# Antibody variants against 5-carboxymethyl-2-hydroxymuconate isomerase

The target is 5-carboxymethyl-2-hydroxymuconate isomerase from Actinomycetes: MPLIDVTYAPSVPESTLEALADHLPHLVSLAVECPEEPYDHNLQPGDVELRFHPRGPYDRSALDAVIEIRSKYFGSRAATRQPRVDTLHAAIADSTPLRNFGIYLTFPVAAWAQSD

The starting antibody Fv, with VH and VL each numbered sequentially: VH: EVQLLESGGGLVQPGGSLRLSCAASGFTVINFAMSWVRQAPGKGLEWVSSILWYLPKAYYADSVKGRFTISRDNSKNTLYLQMNSLRAEDTAVYYCARILSAADRNPDLEDVWGQGTTVTVSS VL: QAVLTQPASLSASPGASASLTCTLRSGIKVGWHNIYWYQQKPGSPPQYLLRYFSDSDKQQGSGVPSRFSGSKDASANAGILLISGLQSEDEADYYCMILYDFRAVFGGGTKLTVL

Here is the predicted structure of the unmutated complex.
Amino acid sequence: MPLIDVTYAPSVPESTLEALADHLPHLVSLAVECPEEPYDHNLQPGDVELRFHPRGPYDRSALDAVIEIRSKYFGSRAATRQPRVDTLHAAIADSTPLRNFGIYLTFPVAAWAQSD
Amino acid sequence: EVQLLESGGGLVQPGGSLRLSCAASGFTVINFAMSWVRQAPGKGLEWVSSILWYLPKAYYADSVKGRFTISRDNSKNTLYLQMNSLRAEDTAVYYCARILSAADRNPDLEDVWGQGTTVTVSS
Amino acid sequence: QAVLTQPASLSASPGASASLTCTLRSGIKVGWHNIYWYQQKPGSPPQYLLRYFSDSDKQQGSGVPSRFSGSKDASANAGILLISGLQSEDEADYYCMILYDFRAVFGGGTKLTVL
């Protein structure tokens, strides 16, 4: 399950945050698809954890938003890390008003457990 | 000068195969999303397939999924469309296009289209 | 429901203005997308006209006259191509397009007749 954290400047409109909330789960799920964990037609795009963090008064950034993504390590994901994040950046720019933003896409070696 | 030149169209029977080529000049194909768009006689534009930058993943219209394969040869700076199991409804002019994303930051870049190549599927 | 809807035809007089609409289906907001516009004359490939996101984020195609402009009508959920000072050579088919879900999605096109 991808974890998505968006840290954003106070100047970012609520309508832009709404657009990100509507599109990020699906776009990230497609961007991290790999042979070891394929995205299929029955998979729910909302199977992600998406969180929004407003910047505080001591934060410093030249970007309107930074999007941090953690998805479980697979060799095929790691081998194409940069192309995946470049493609995701383009898709977000094509689907939302967000323009001045960055993405960190990380593939940690991790284990996941959750309630049924 | 930025140009796209399609070739490989022709007459083919239903169930046949054809491979279209799109030679690019003035830019490097792997640095851009590249697309095939078709237009049946008297009809509008229909997106067929795209191949994104460096990712080995391609996207297809539902009408061609499983029958068509987009690919590129970076040493020849050329985009391909392999069309299998052709049907009469695949009859169209096929255009190669470089369609720019909002993420493309160079303001001097714009969309580029080829002249098209005609595919006719009839018995 | 089609993603993009364009009227099939539109007529306008020489010297007048034409306003071509491109309506996005419910669930897709025009304010979130670049609207791409293309002109196509019979027997020719489509020609890129312009892209419009906002007044501060737009692009005119090379050699495209300034009488072609883009805008959006948020209340109608539509992109708009405005052609002012219509000339006989503006008679053509006009397509809108958005990049959506890793795909290029075209409208059905509008045939503009200059009477």

Nothing here was measured experimentally; all structures and binding effects are computational predictions.

## Mutant 1

Problem: VH Trp53 packs against target Asp86 and Ala90, and VH Tyr54 against target Pro83. What happens with histidine in place of Trp53 and phenylalanine in place of Tyr54?

Solution: Computed binding goes down sharply, so the starting design remains the template. No reliable bound structure emerges to explain the loss or separate the replacements.

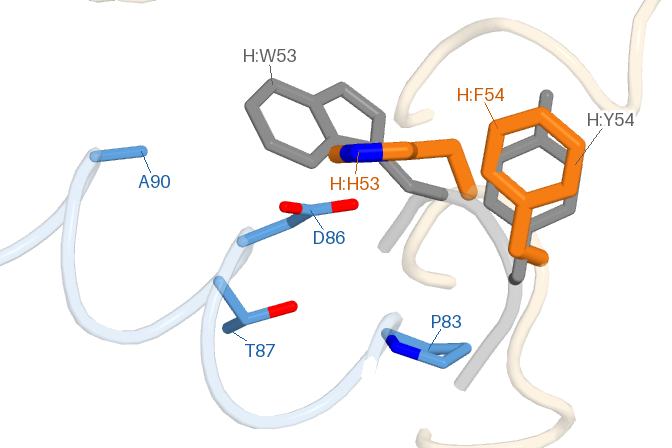
Histidine and phenylalanine (orange) in place of VH Trp53 and Tyr54 (gray), with target Pro83, Asp86 and Ala90 (blue). In every panel, a dashed line is a polar contact in that particular model; the text goes by what most predictions agree on, which may be fewer bonds.

## Mutant 2

Problem: VL Asp101 hydrogen-bonds to target His26. What does tyrosine in place of Asp101 do?

Solution: It is predicted to diminish binding, and the template stays. The modelled complex is too uncertain to show why.

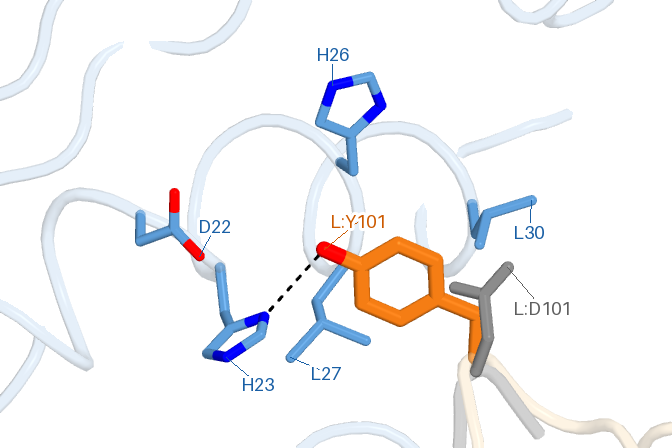
Tyrosine in place of VL Asp101, with target His26, Leu27 and Leu30.

## Mutant 3

Problem: VL His33 hydrogen-bonds to the target's Asp94 backbone and touches Ser95, while VL Asp101 bonds to target His26. What about tyrosine in place of each?

Solution: Computed binding goes up greatly, making this the template. VL Tyr33 hydrogen-bonds to target His23. VL Tyr101 lies against target Leu27, Leu30, Thr87 and Ala91 and bonds to the Ala31 backbone, while VL Tyr100 picks up target His26. A ring plausibly suits this largely nonpolar patch, but given Mutant 2, its benefit seems to depend on Tyr33.

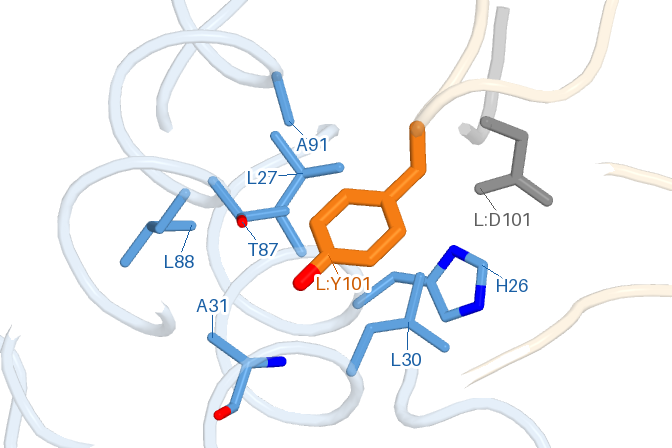
Tyrosine in place of VL Asp101, with target Leu27, Leu30, Ala31 and Ala91.

## Mutant 4

Problem: VL Leu99 touches target Asp94, and VL Tyr101 covers the nonpolar patch. How do tyrosine in place of Leu99 and leucine in place of Tyr101 fare?

Solution: The pair is predicted to diminish binding greatly and is dropped. VL Tyr99 still touches target Asp94, but VL Leu101 reaches only target His26 and Leu27. Reduced coverage may contribute, as may the lost bond from VH Ala102 to target Asp94.

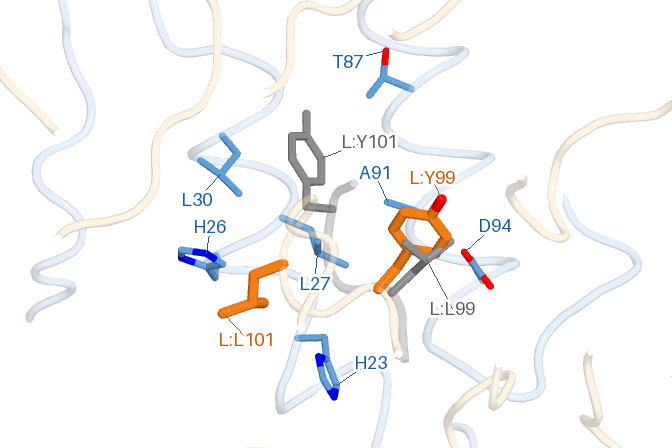
Tyrosine and leucine in place of VL Leu99 and Tyr101, with target His26, Leu27 and Asp94.

## Mutant 5

Problem: VL Tyr100 contacts target His23, His26, Leu27 and Ser95, hydrogen-bonding to His26. What follows from histidine in place of Tyr100?

Solution: Computed binding goes down, and the template stands. VL His100 only grazes target His23, and VL Tyr101 loses its bond to target Ala31. The smaller ring probably cannot span this surface.

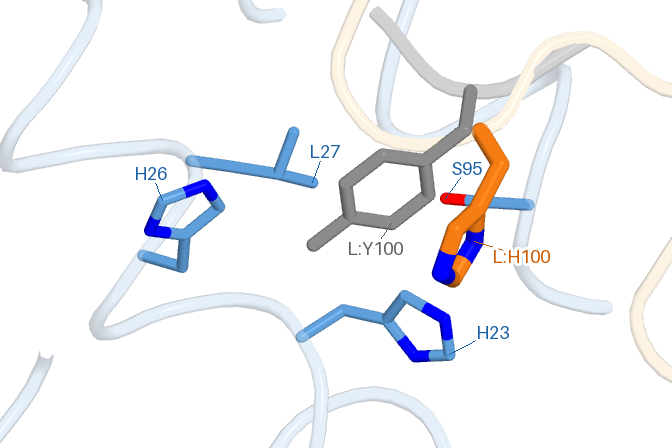
Histidine in place of VL Tyr100, with target His23, His26, Leu27 and Ser95.

## Mutant 6

Problem: VL Phe53 rests against target Pro97 and Arg99. What is the effect of glutamine in place of Phe53?

Solution: The replacement is predicted to boost binding and joins the template. Glutamine still touches target Pro97, and VL Asn34 gains hydrogen bonds to the target's Ala93 backbone and Arg99. A polar residue may suit this charged loop better, although VL Arg51 now approaches the like-charged Arg99.

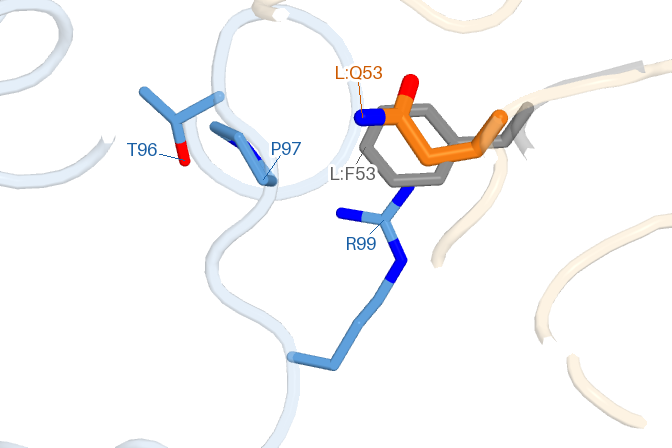
Glutamine in place of VL Phe53, with target Thr96, Pro97 and Arg99.

## Mutant 7

Problem: VL Tyr33 bonds to target His23 and touches Ser95; VL Asp57 forms a salt bridge with target Arg99. What happens with aspartate in place of Tyr33 and glycine in place of Asp57?

Solution: Computed binding goes down steeply, and neither is kept. No dependable structure results, though glycine cannot form the salt bridge and aspartate probably lacks tyrosine's reach.

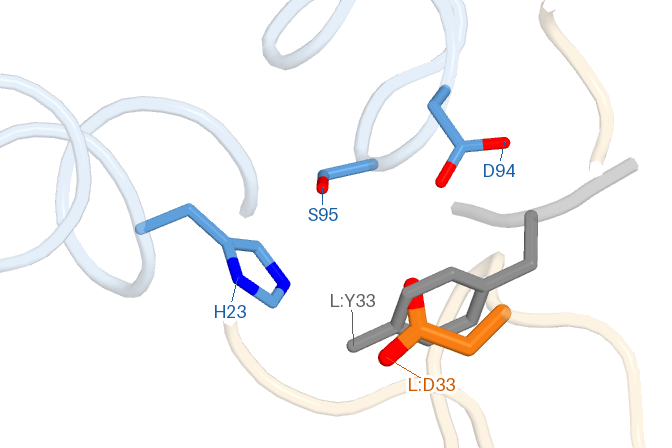
Aspartate in place of VL Tyr33, with target His23, Asp94 and Ser95.

## Mutant 8

Problem: VH Ala103 touches target Ala90, and VL Tyr100 spans target His23, His26, Leu27 and Ser95. What about glycine in place of Ala103 and proline in place of Tyr100?

Solution: Together they are predicted to diminish binding severely, so the template holds. Glycine merely brushes target Ala90 and Ala93, and proline skims target Ser95. Lost packing at either site could be responsible.

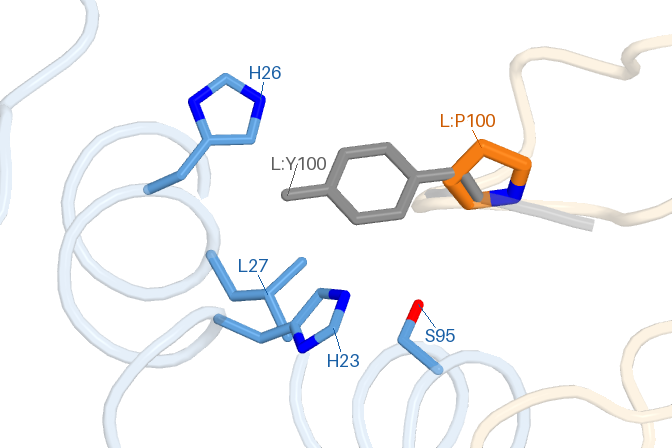
Proline in place of VL Tyr100, with target His23, His26 and Ser95.

## Mutant 9

Problem: VL Trp32 covers target Glu18, Ala19, Asp22 and His23, and shares a backbone hydrogen bond with target Thr96. How does asparagine in place of Trp32 fare?

Solution: Computed binding goes down, leaving tryptophan in the template. The backbone bond survives but the packing disappears, suggesting that this helix face favors a broad ring.

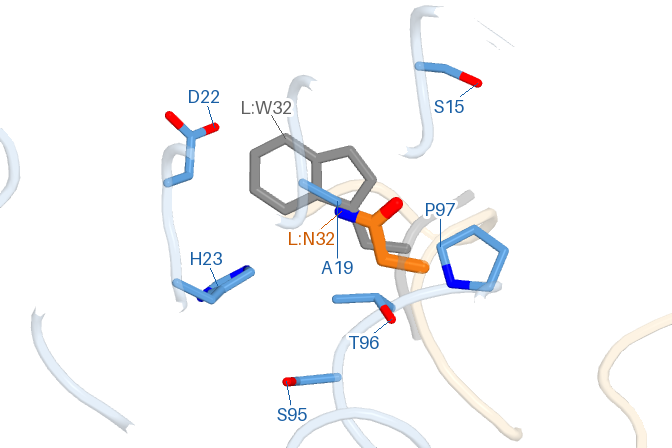
Asparagine in place of VL Trp32, with target Ala19, Asp22, His23 and Thr96.

## Mutant 10

Problem: VH Ala103 meets target Ala90, and VL Tyr101 occupies the nonpolar patch. What do tryptophan in place of Ala103 and histidine in place of Tyr101 do?

Solution: Computed binding goes far down, and both are discarded. Tryptophan adds contact with target His89, while histidine leaves the patch to bond to target His26. That shift may be costly, but tryptophan's bulk could also matter.

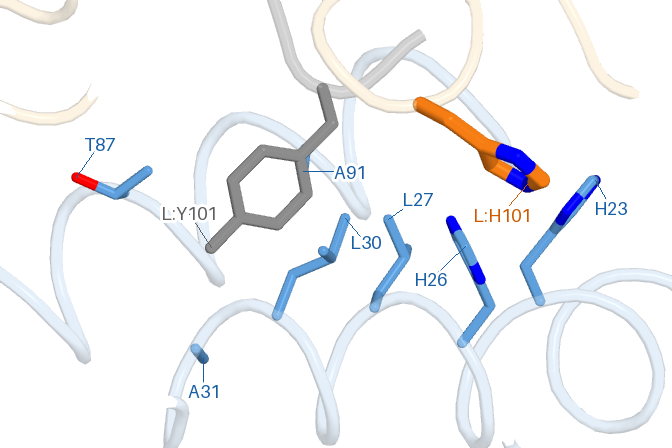
Histidine in place of VL Tyr101, with target His26, Leu30 and Ala31.

## Mutant 11

Problem: In the current template, VH Tyr54 makes no consistent target contact. What follows from asparagine in place of Tyr54?

Solution: This is predicted to boost binding and becomes the template. Asparagine touches target Pro83 and hydrogen-bonds to its backbone, so the short amide probably fits where the ring does not.

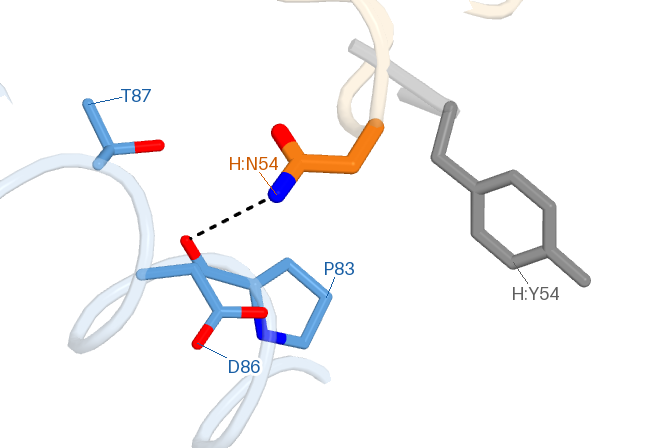
Asparagine in place of VH Tyr54, with target Pro83, Asp86 and Thr87.

## Mutant 12

Problem: VH Trp53 now only grazes target Asp86, Thr87 and Ala90; VL Trp32 covers target Glu18, Ala19, Asp22 and His23. What about proline in place of Trp53 and tyrosine in place of Trp32?

Solution: Computed binding goes up, and both enter the template. Proline packs against target Thr87. Tyrosine retains most of the helix contact and hydrogen-bonds to target Asp22. Either gain may offset the lost salt bridge between VL Lys29 and target Glu18.

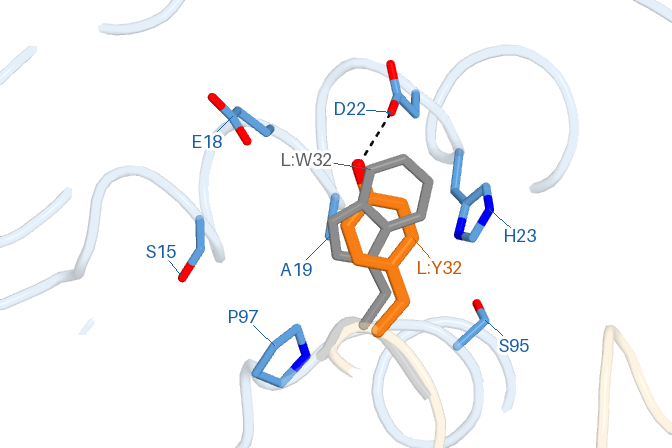
Tyrosine in place of VL Trp32, with target Ala19, Asp22 and His23.

## Mutant 13

Problem: VL Tyr33 contacts target His23 and Ser95; VL Tyr101 contacts target Leu27, Leu30, Ala31 and Ala91. How do alanine in place of Tyr33 and valine in place of Tyr101 fare?

Solution: They are predicted to diminish binding, and the template is unchanged. Alanine finds no lasting contact, and valine reaches only target Leu30. Both seem too short, and neither has a hydroxyl for hydrogen bonding.

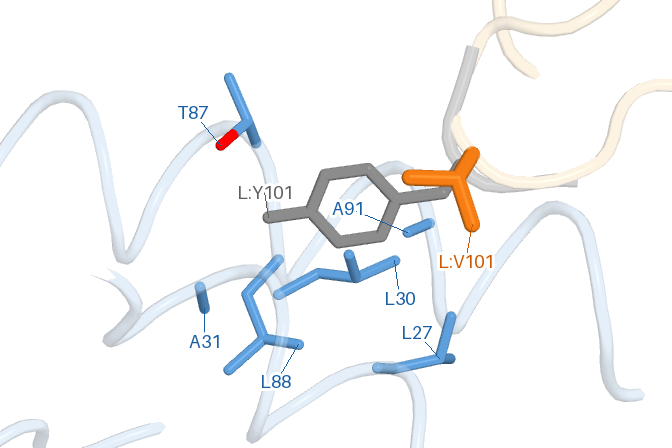
Valine in place of VL Tyr101, with target Leu27, Leu30 and Ala91.

## Mutant 14

Problem: VL Gln53 touches target Pro97 and now bonds to the Thr96 backbone; VL Tyr101 fills the nonpolar patch. What happens with methionine in place of Gln53 and glutamine in place of Tyr101?

Solution: Computed binding goes down, so neither carries forward. Methionine keeps only target Pro97, and glutamine touches only target His26. Each loses a hydrogen bond to the target backbone, which may contribute alongside the reduced packing.

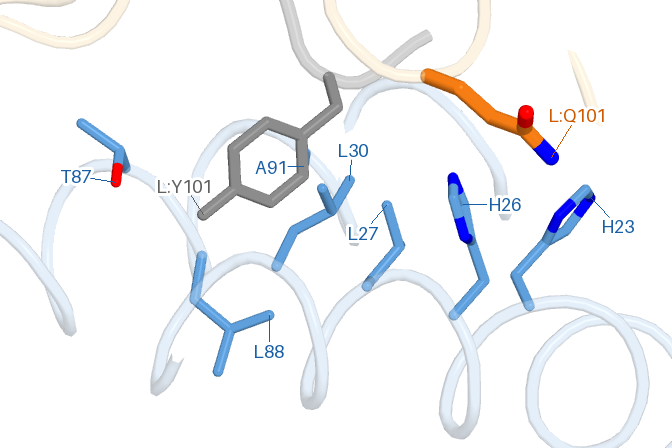
Glutamine in place of VL Tyr101, with target His26, Leu27 and Leu30.

## Mutant 15

Problem: VL Asn34 hydrogen-bonds to target Arg99 and the backbones of target Ala93 and Asp94. What does serine in place of Asn34 do?

Solution: Computed binding is essentially unchanged, and the template keeps asparagine. Serine retains only the bond to target Arg99, suggesting that the backbone bonds add little.

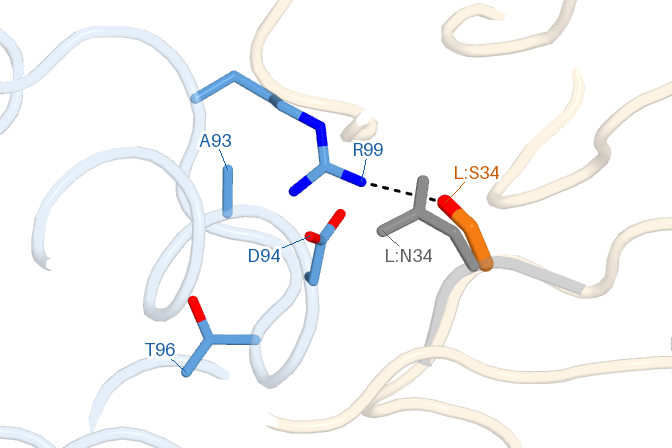
Serine in place of VL Asn34, with target Ala93, Asp94 and Arg99.

## What the predictions favor

Mutant 12 is the best design overall, with computed binding far above the start. It carries VH Pro53 and Asn54 with VL Tyr32, Tyr33, Gln53 and Tyr101: VH: EVQLLESGGGLVQPGGSLRLSCAASGFTVINFAMSWVRQAPGKGLEWVSSILPNLPKAYYADSVKGRFTISRDNSKNTLYLQMNSLRAEDTAVYYCARILSAADRNPDLEDVWGQGTTVTVSS VL: QAVLTQPASLSASPGASASLTCTLRSGIKVGYYNIYWYQQKPGSPPQYLLRYQSDSDKQQGSGVPSRFSGSKDASANAGILLISGLQSEDEADYYCMILYYFRAVFGGGTKLTVL

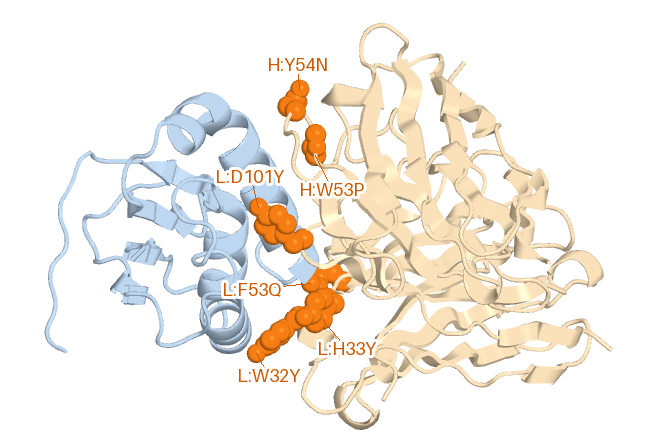
The final complex, with the target pale blue, the binder pale orange and side chains that differ from the start as orange spheres.

The predictions favor tyrosines that both pack and hydrogen-bond on the target's helices: VL Tyr32, Tyr33 and Tyr100 around target Asp22, His23 and His26, and VL Tyr101, when paired with Tyr33, on the nonpolar patch around target Leu27 and Leu30.

At the edges they favor polar partners, with VH Asn54 beside target Pro83 and VL Gln53 beside target Pro97. VL Asp57 pairs with target Arg99, and VL position 34 accepts asparagine or serine. VH Ser101 and Ala102 hydrogen-bond to target Asp94, though neither is varied here.

They disfavor small or nonaromatic replacements at the four tyrosine positions, a pattern shown by single replacements at VL 32 and 100, and only by paired ones at VL 33 and 101.